Client: The target is a transmembrane protein from Pseudomonadota, possibly just one domain of it: MWSSKKLCVSFYALASGAAVAAPLACPANVLDSGVRHVLNNAALYDGPPDRMVSLAPVPAGRVDRWDTKNTDPYLVCQYKDTVRTVTLHAKNVSMCTAGMKPFRAQCK

The starting design is a 78-residue minibinder: SEKAILEKFRGFVKAQKNVSPKTFKKAANDFINLLKSLGVPNVDKFAELLEKIIEAKESAKSPEELEARAEELFKEAQ

Predicted starting complex, target first:
């Protein structure tokens, strides 16, 4: 009986419970007032961004790199021609990078 | 409060004092965009202050000179 059509109800639960397991990364685009804006910058903060405690990057070839060990890092994603941002709480990561063309920002 | 924001600017300079002027300017613009996204009042005043700090970073001969010049600017802004 547990394999009945009520397992189709479990289908919706499976879809709603499908957590993202991918590496933490800035979305490549955001919508603001129906206009799509491309990612063009990122910065790291130690703690919630409203505490405004910035982390300093170091250059690593074509990217900027942040050592996030022993911090509570928040990745703030910034987009061209908008003040709209995406903020990601980068828990349990040791390093973040941002740069390249096209611009990408991620933590691991 | 304005005083609290200025303390965050001191922290920003301290955190970023050793990066290149180009990296500093980018980080400063990111900081202003953060203030805008947080809805901080008088953001234009803080943007003007940060532009002066960017200029100081571009001309300072050392991180210590940057910090000293930034502190003068912070005192003027209070």
């Amino acid at each position: 009986m547990w394999s009945s059509k009520k397992l189709c109800v479990s289908f919706y639960a499976l879809a709603s419970g499908a957590a993202v397991a991918a590496p933490l990364a800035c979305p490549a685009n955001v919508l603001d007032s129906g206009v799509r804006h491309v990612l063009n910058n990122a910065a790291l903060y130690d703690g919630p961004p409203d505490r405004m405690v910035s982390l300093a990057p170091v250059p690593a070839g074509r990217v900027d790199r942040w050592d996030t060990k022993n911090t509570d890092p928040y990745l703030v994603c910034q987009y061209k021609d908008t003040v709209r941002t995406v903020t990601l709480h980068a828990k349990n990561v040791s390093m973040c990078t941002a740069g390249m063309k096209p611009f990408r920002a991620q933590c691991k | 409060s304005e005083k609290a924001i200025l303390e965050k600017f001191r922290g920003f300079v301290k955190a970023q004092k050793n990066v290149s002027p180009k990296t500093f300017k980018k980080a400063a613009n990111d900081f202003i965009n953060l203030l805008k996204s947080l809805g901080v009042p008088n953001v234009d005043k803080f943007a003007e202050l940060l532009e002066k700090i960017i200029e100081a970073k571009e001309s300072a001969k050392s991180p210590e000179e940057l910090e000293a010049r930034a502190e003068e600017l912070f005192k003027e802004a209070q």

Consultant: Every structure here is predicted, and each effect comes from comparing computed interfaces rather than from measurement.

Client: Will the target be bound less tightly after K26Y in the binder?

Consultant: Yes, far less tightly, the prediction says. Lys26, in helix 2, lies against the target's Asn41 and hydrogen-bonds to it. The tyrosine mutant cannot be placed reliably, so I can only infer that a rigid ring is a poor substitute for a flexible chain ending in an amine.

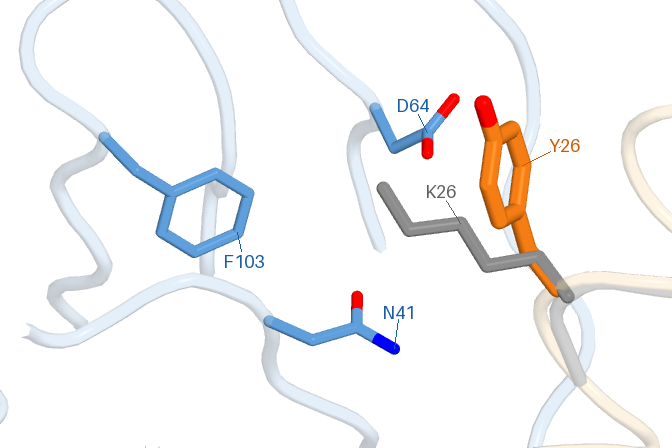
K26Y laid onto the earlier pose near target Asn41, Asp64 and Phe103, with the old side chain gray, the new one orange and target residues blue. These views use one predicted model apiece and draw its polar contacts as dashes; the discussion ignores those that don't recur across predictions.

Client: Is binding enhanced by F31V?

Consultant: No, predicted binding is essentially unaltered, and the start remains the running best. Phe31, in helix 2, rests on the target's Tyr45 and Met52, while valine reaches only Met52. The binder's Phe9 also settles against Met52, which may offset the loss.

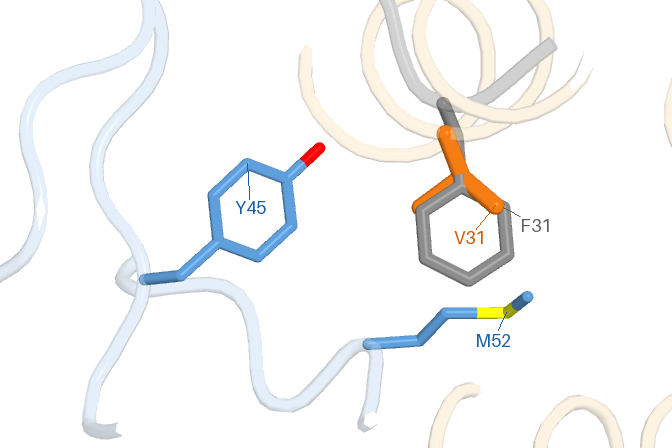
F31V beside target Tyr45 and Met52.

Client: What does Q16Y do to affinity for the target?

Consultant: It reduces the computed affinity. Gln16, in helix 1, hydrogen-bonds to the target's Ser54 and Leu55 backbone and touches its Ala56. Tyrosine leaves the binding mode uncertain, perhaps because it cannot reproduce the amide's bonds.

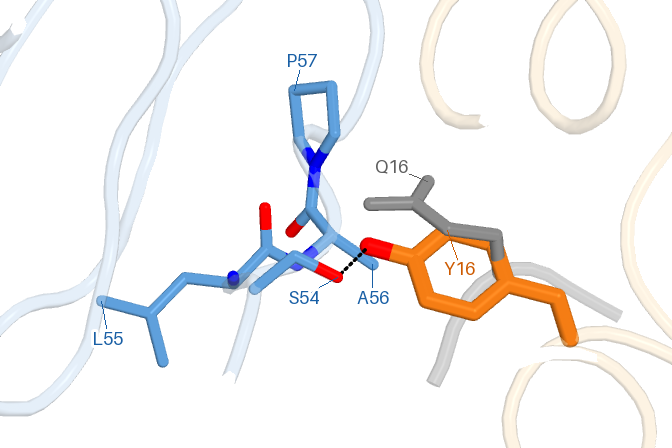
Q16Y with target Ser54, Leu55, Ala56 and Pro57.

Client: Will the target be held less tightly after F31L?

Consultant: No, far more tightly in the prediction, and this mutant becomes the running best. Leucine keeps both target partners, Tyr45 and Met52, and may fit between them more comfortably than a ring. The binder's Phe12 now meets target Ser54, while its Lys8 and Gln16 move their hydrogen bonds along the target backbone, to Asp50 and Ser54 respectively.

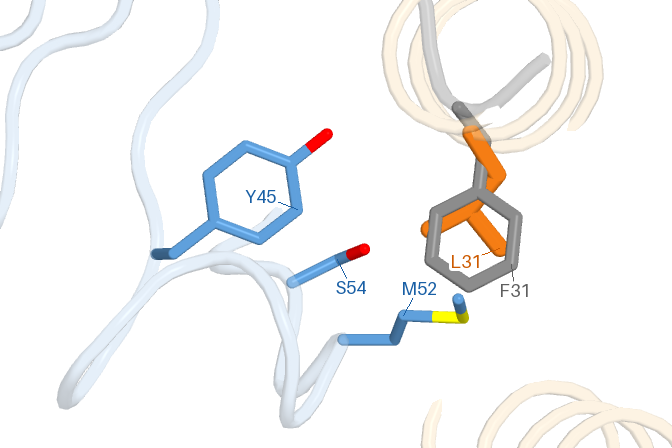
F31L among target Tyr45, Met52 and Ser54.

Client: Is binding enhanced by the K8L mutant?

Consultant: No, it is predicted to be greatly diminished. Lys8, in helix 1, lies along the target's Arg51 and Met52 and bonds to its Asp50 backbone. Leucine is shorter, branched and unable to make that bond, but with no trustworthy pose I cannot say which difference matters.

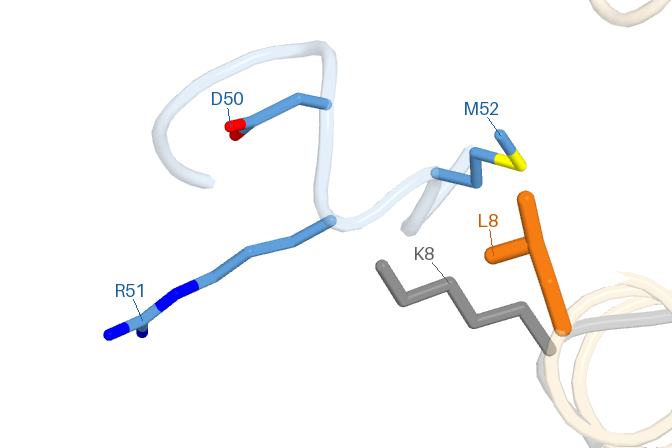
K8L laid onto the earlier pose beside target Asp50, Arg51 and Met52.

Client: What does K26I do to affinity?

Consultant: It sharply reduces the expected affinity. In the running best, Lys26 hydrogen-bonds to the target's Asn41 and Ala42 backbone and touches its Pro57, Asp64 and Trp66. Isoleucine, like tyrosine, yields no dependable complex, suggesting that this partly polar site favors lysine's reach and amine.

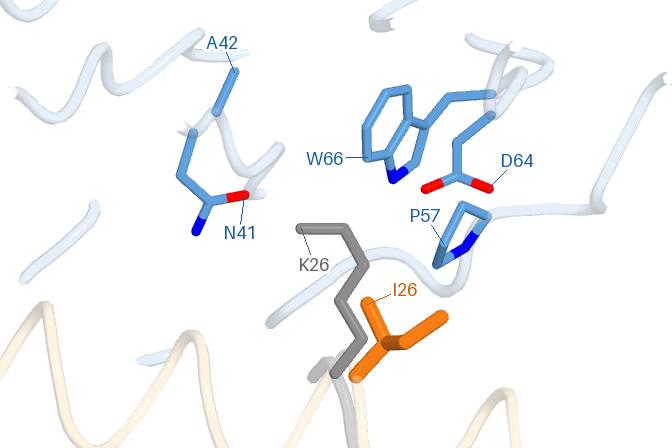
K26I with target Asn41, Ala42, Pro57, Asp64 and Trp66.

Client: Will the target be bound less tightly after L31I?

Consultant: No, about equally tightly as modelled, so leucine stays. Isoleucine keeps the target's Met52 but loses its Tyr45, while the binder's Phe9 picks up Met52. Touching Tyr45 from this position therefore seems dispensable.

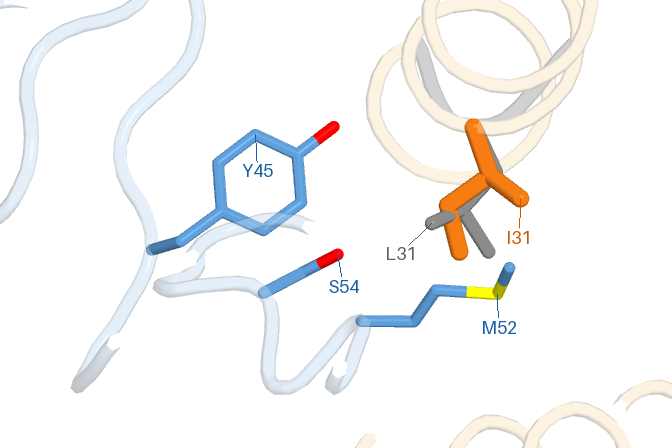
L31I near target Tyr45, Met52 and Ser54.

Client: Does L34Y enhance binding?

Consultant: No, computed binding is much diminished. Leu34, in helix 2, nestles against the target's Tyr45 and Pro49. The mutant has no reliable placement, plausibly because a large ring with a polar tip overfills that nonpolar spot.

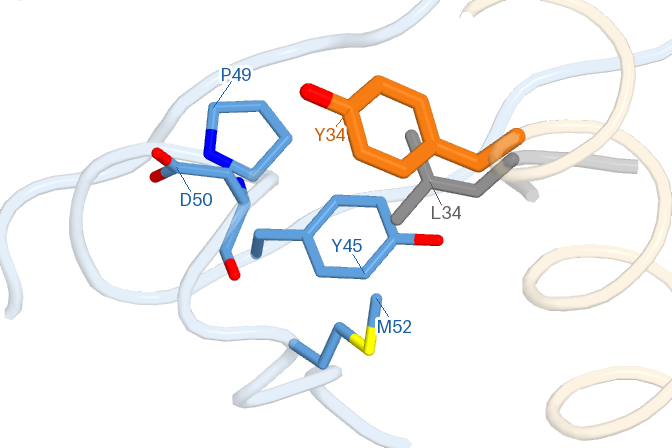
L34Y with target Tyr45, Pro49, Asp50 and Met52.

Client: How does L31N affect affinity?

Consultant: It reduces predicted affinity greatly. Asparagine still touches the target's Met52 and replaces leucine's packing against Tyr45 with a hydrogen bond, while the binder's Phe12 leaves target Ser54. The new bond probably cannot repay the cost of stripping water from an amide.

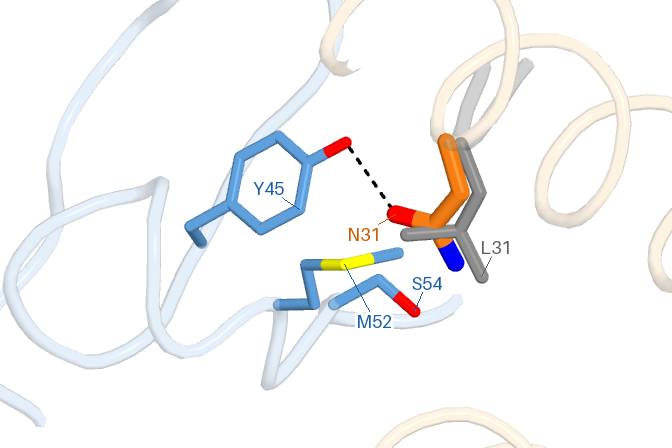
L31N beside target Tyr45, Met52 and Ser54.

Client: Will binding be looser after Q16S?

Consultant: Yes, it is expected to be looser. Gln16 hydrogen-bonds to the backbone of the target's Ser54, whereas serine makes no lasting contact. It is polar too, but presumably too short to span the gap.

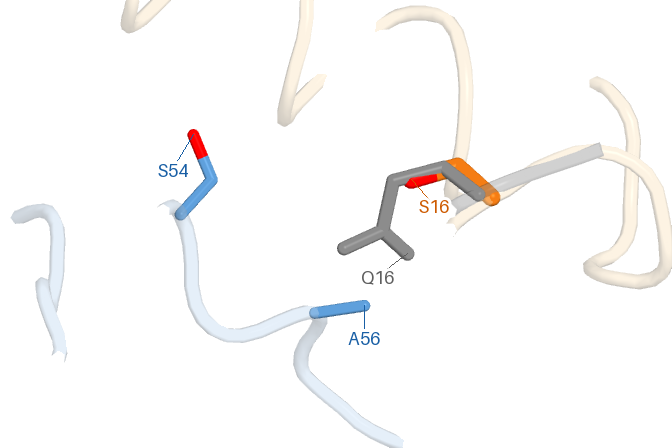
Q16S near target Ser54 and Ala56.

Client: Is binding enhanced by L31S?

Consultant: No, modelled binding is severely diminished. Serine only grazes the target's Tyr45 and Met52, and the binder's Phe12 again loses target Ser54. Together with asparagine, this suggests that position 31 needs nonpolar bulk.

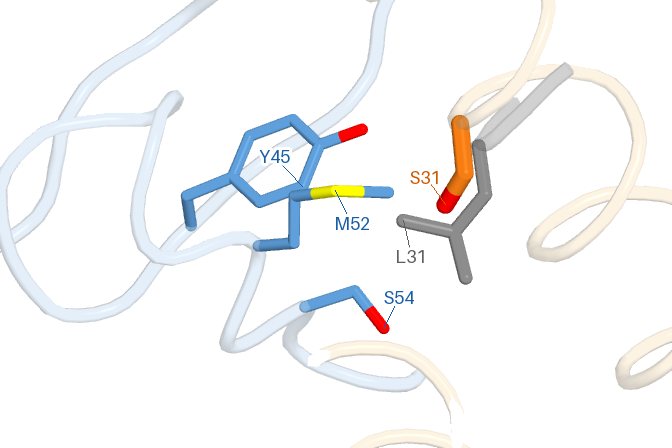
L31S with target Tyr45, Met52 and Ser54.

Client: What does F9S do to affinity?

Consultant: It lowers the predicted affinity. At this helix 1 position, both residues merely brush the target's Met52, so direct contact explains little. Met52 loses the binder's Leu35 and gains its Ile5, hinting that the ring helps to position neighboring side chains.

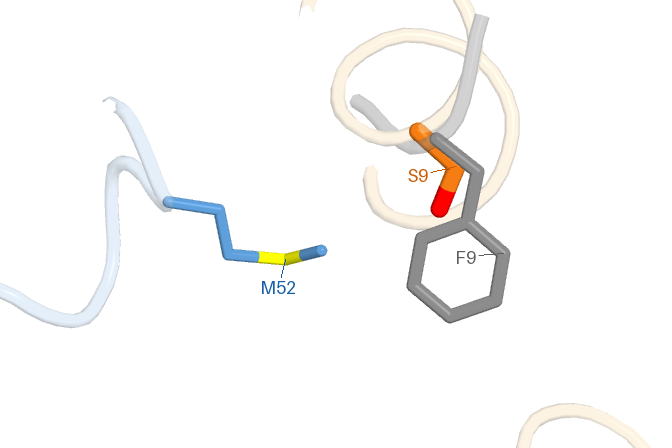
F9S near target Met52.

Client: Will the target be bound less tightly after D30R?

Consultant: Yes, less tightly by prediction. Asp30, in helix 2, hydrogen-bonds to the target's Asn41 and touches its Ala43. Arginine keeps both and adds a salt bridge to target Asp64, a bond to the Ala42 backbone and contact with Trp66. However, the binder's Lys26 loses its bond to Asn41, and helix 1 contacts shift. The two positive side chains may be competing for one site.

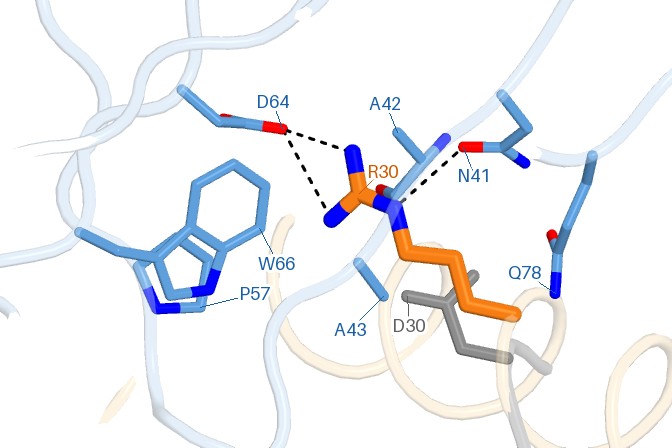
D30R among target Asn41, Ala42, Ala43, Asp64, Trp66 and Gln78.

Client: Is binding enhanced by the N33V substitution?

Consultant: Yes, predicted binding is enhanced, and N33V joins F31L in the running best. Both residues lean from helix 2 onto the target's Gln78, but valine may be easier to bury. The binder's Asp30 also switches its hydrogen bond from target Asn41 to Gln78, and binder Phe9 and Lys36 engage target Met52 and Val83 respectively.

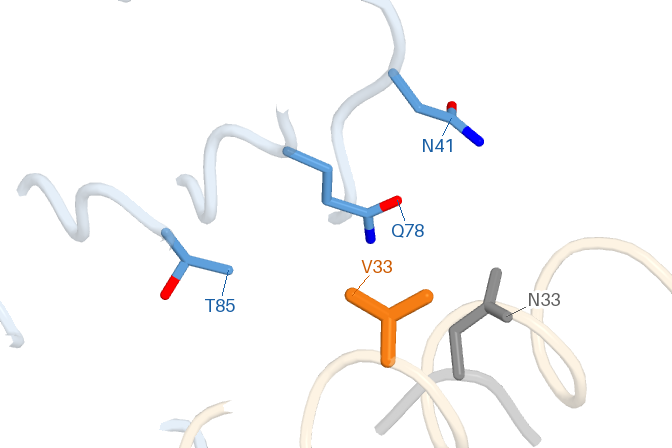
N33V with target Asn41, Gln78 and Thr85.

Client: What does A27L do to affinity?

Consultant: It raises the computed affinity, so the substitution is carried forward. Ala27, in helix 2, has no consistent target partner, whereas leucine reaches the target's Ala56, probably filling spare space with nonpolar surface. Next door, the binder's Lys26 gains contact with target Pro57.

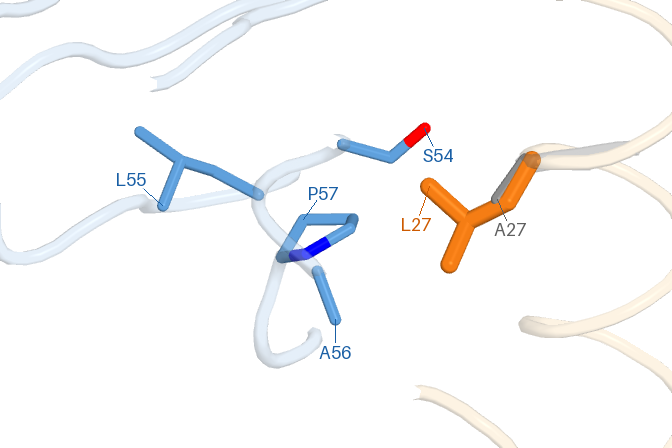
A27L beside target Ser54, Leu55, Ala56 and Pro57.

Client: Will the target be held less tightly after S37V?

Consultant: No, about as tightly in the model, so serine stays. Either side chain sits against the target's Thr85 from helix 2, and the binder's Asp30 trades its bond to target Gln78 for one to Asn41. A more hydrophobic residue apparently adds little here.

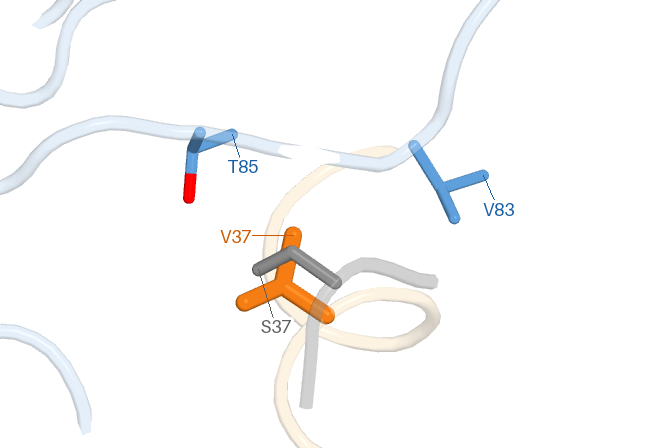
S37V near target Val83 and Thr85.

Client: Is binding enhanced by K8M?

Consultant: No, it is predicted to be essentially unaltered, and lysine is kept. Methionine gives up the bond to the target's Asp50 backbone but still lies along its Arg51 and Met52. Since leucine fared badly, though in an earlier design, a long unbranched chain seems to matter more than the charge or the bond.

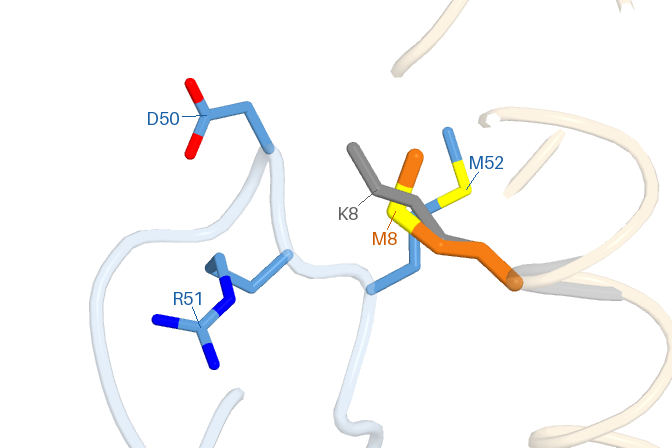
K8M with target Asp50, Arg51 and Met52.

Client: Which design comes out best overall?

Consultant: The one carrying A27L, F31L and N33V, which has a confidently modelled interface and is predicted to bind far better than the start: SEKAILEKFRGFVKAQKNVSPKTFKKLANDLIVLLKSLGVPNVDKFAELLEKIIEAKESAKSPEELEARAEELFKEAQ

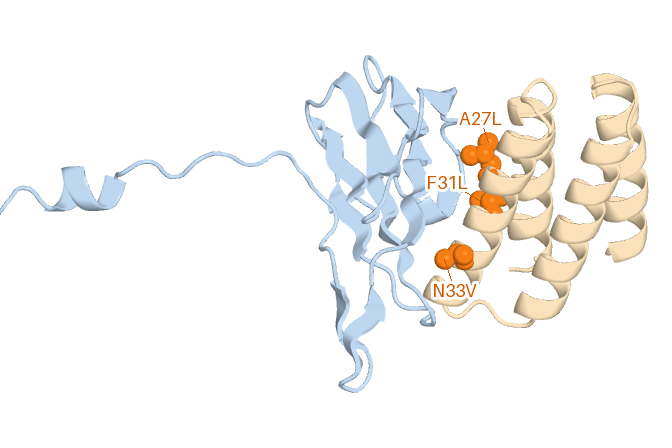
The whole final complex, with the target pale blue, the binder pale orange and the side chains from A27L, F31L and N33V as orange spheres.

Client: What does this target want from a binder?

Consultant: The predictions favor a nonpolar core against the target's Tyr45, Pro49 and Met52, supplied by binder positions 31, 34 and 35 with support from Phe9. Leucine or isoleucine suits position 31 best, and leucine suits 34. Beside that core, they favor Leu27 against the target's Ala56 and Val33 against its Gln78.

For the polar contacts, they favor Lys26 at the target's Asn41 and Ala42, Gln16 reaching its Ser54 backbone, and Asp30 near its Ala43 and Gln78. Binder position 8 appears to need a long, flexible chain, either lysine or methionine, while 37 accepts serine or valine.

In the binder, the predictions argue against tyrosine at 16, 26 or 34, leucine at 8, isoleucine at 26 and serine at 9 or 16. They also disfavor small polar residues at 31 and arginine at 30, even where these bring a new hydrogen bond or salt bridge.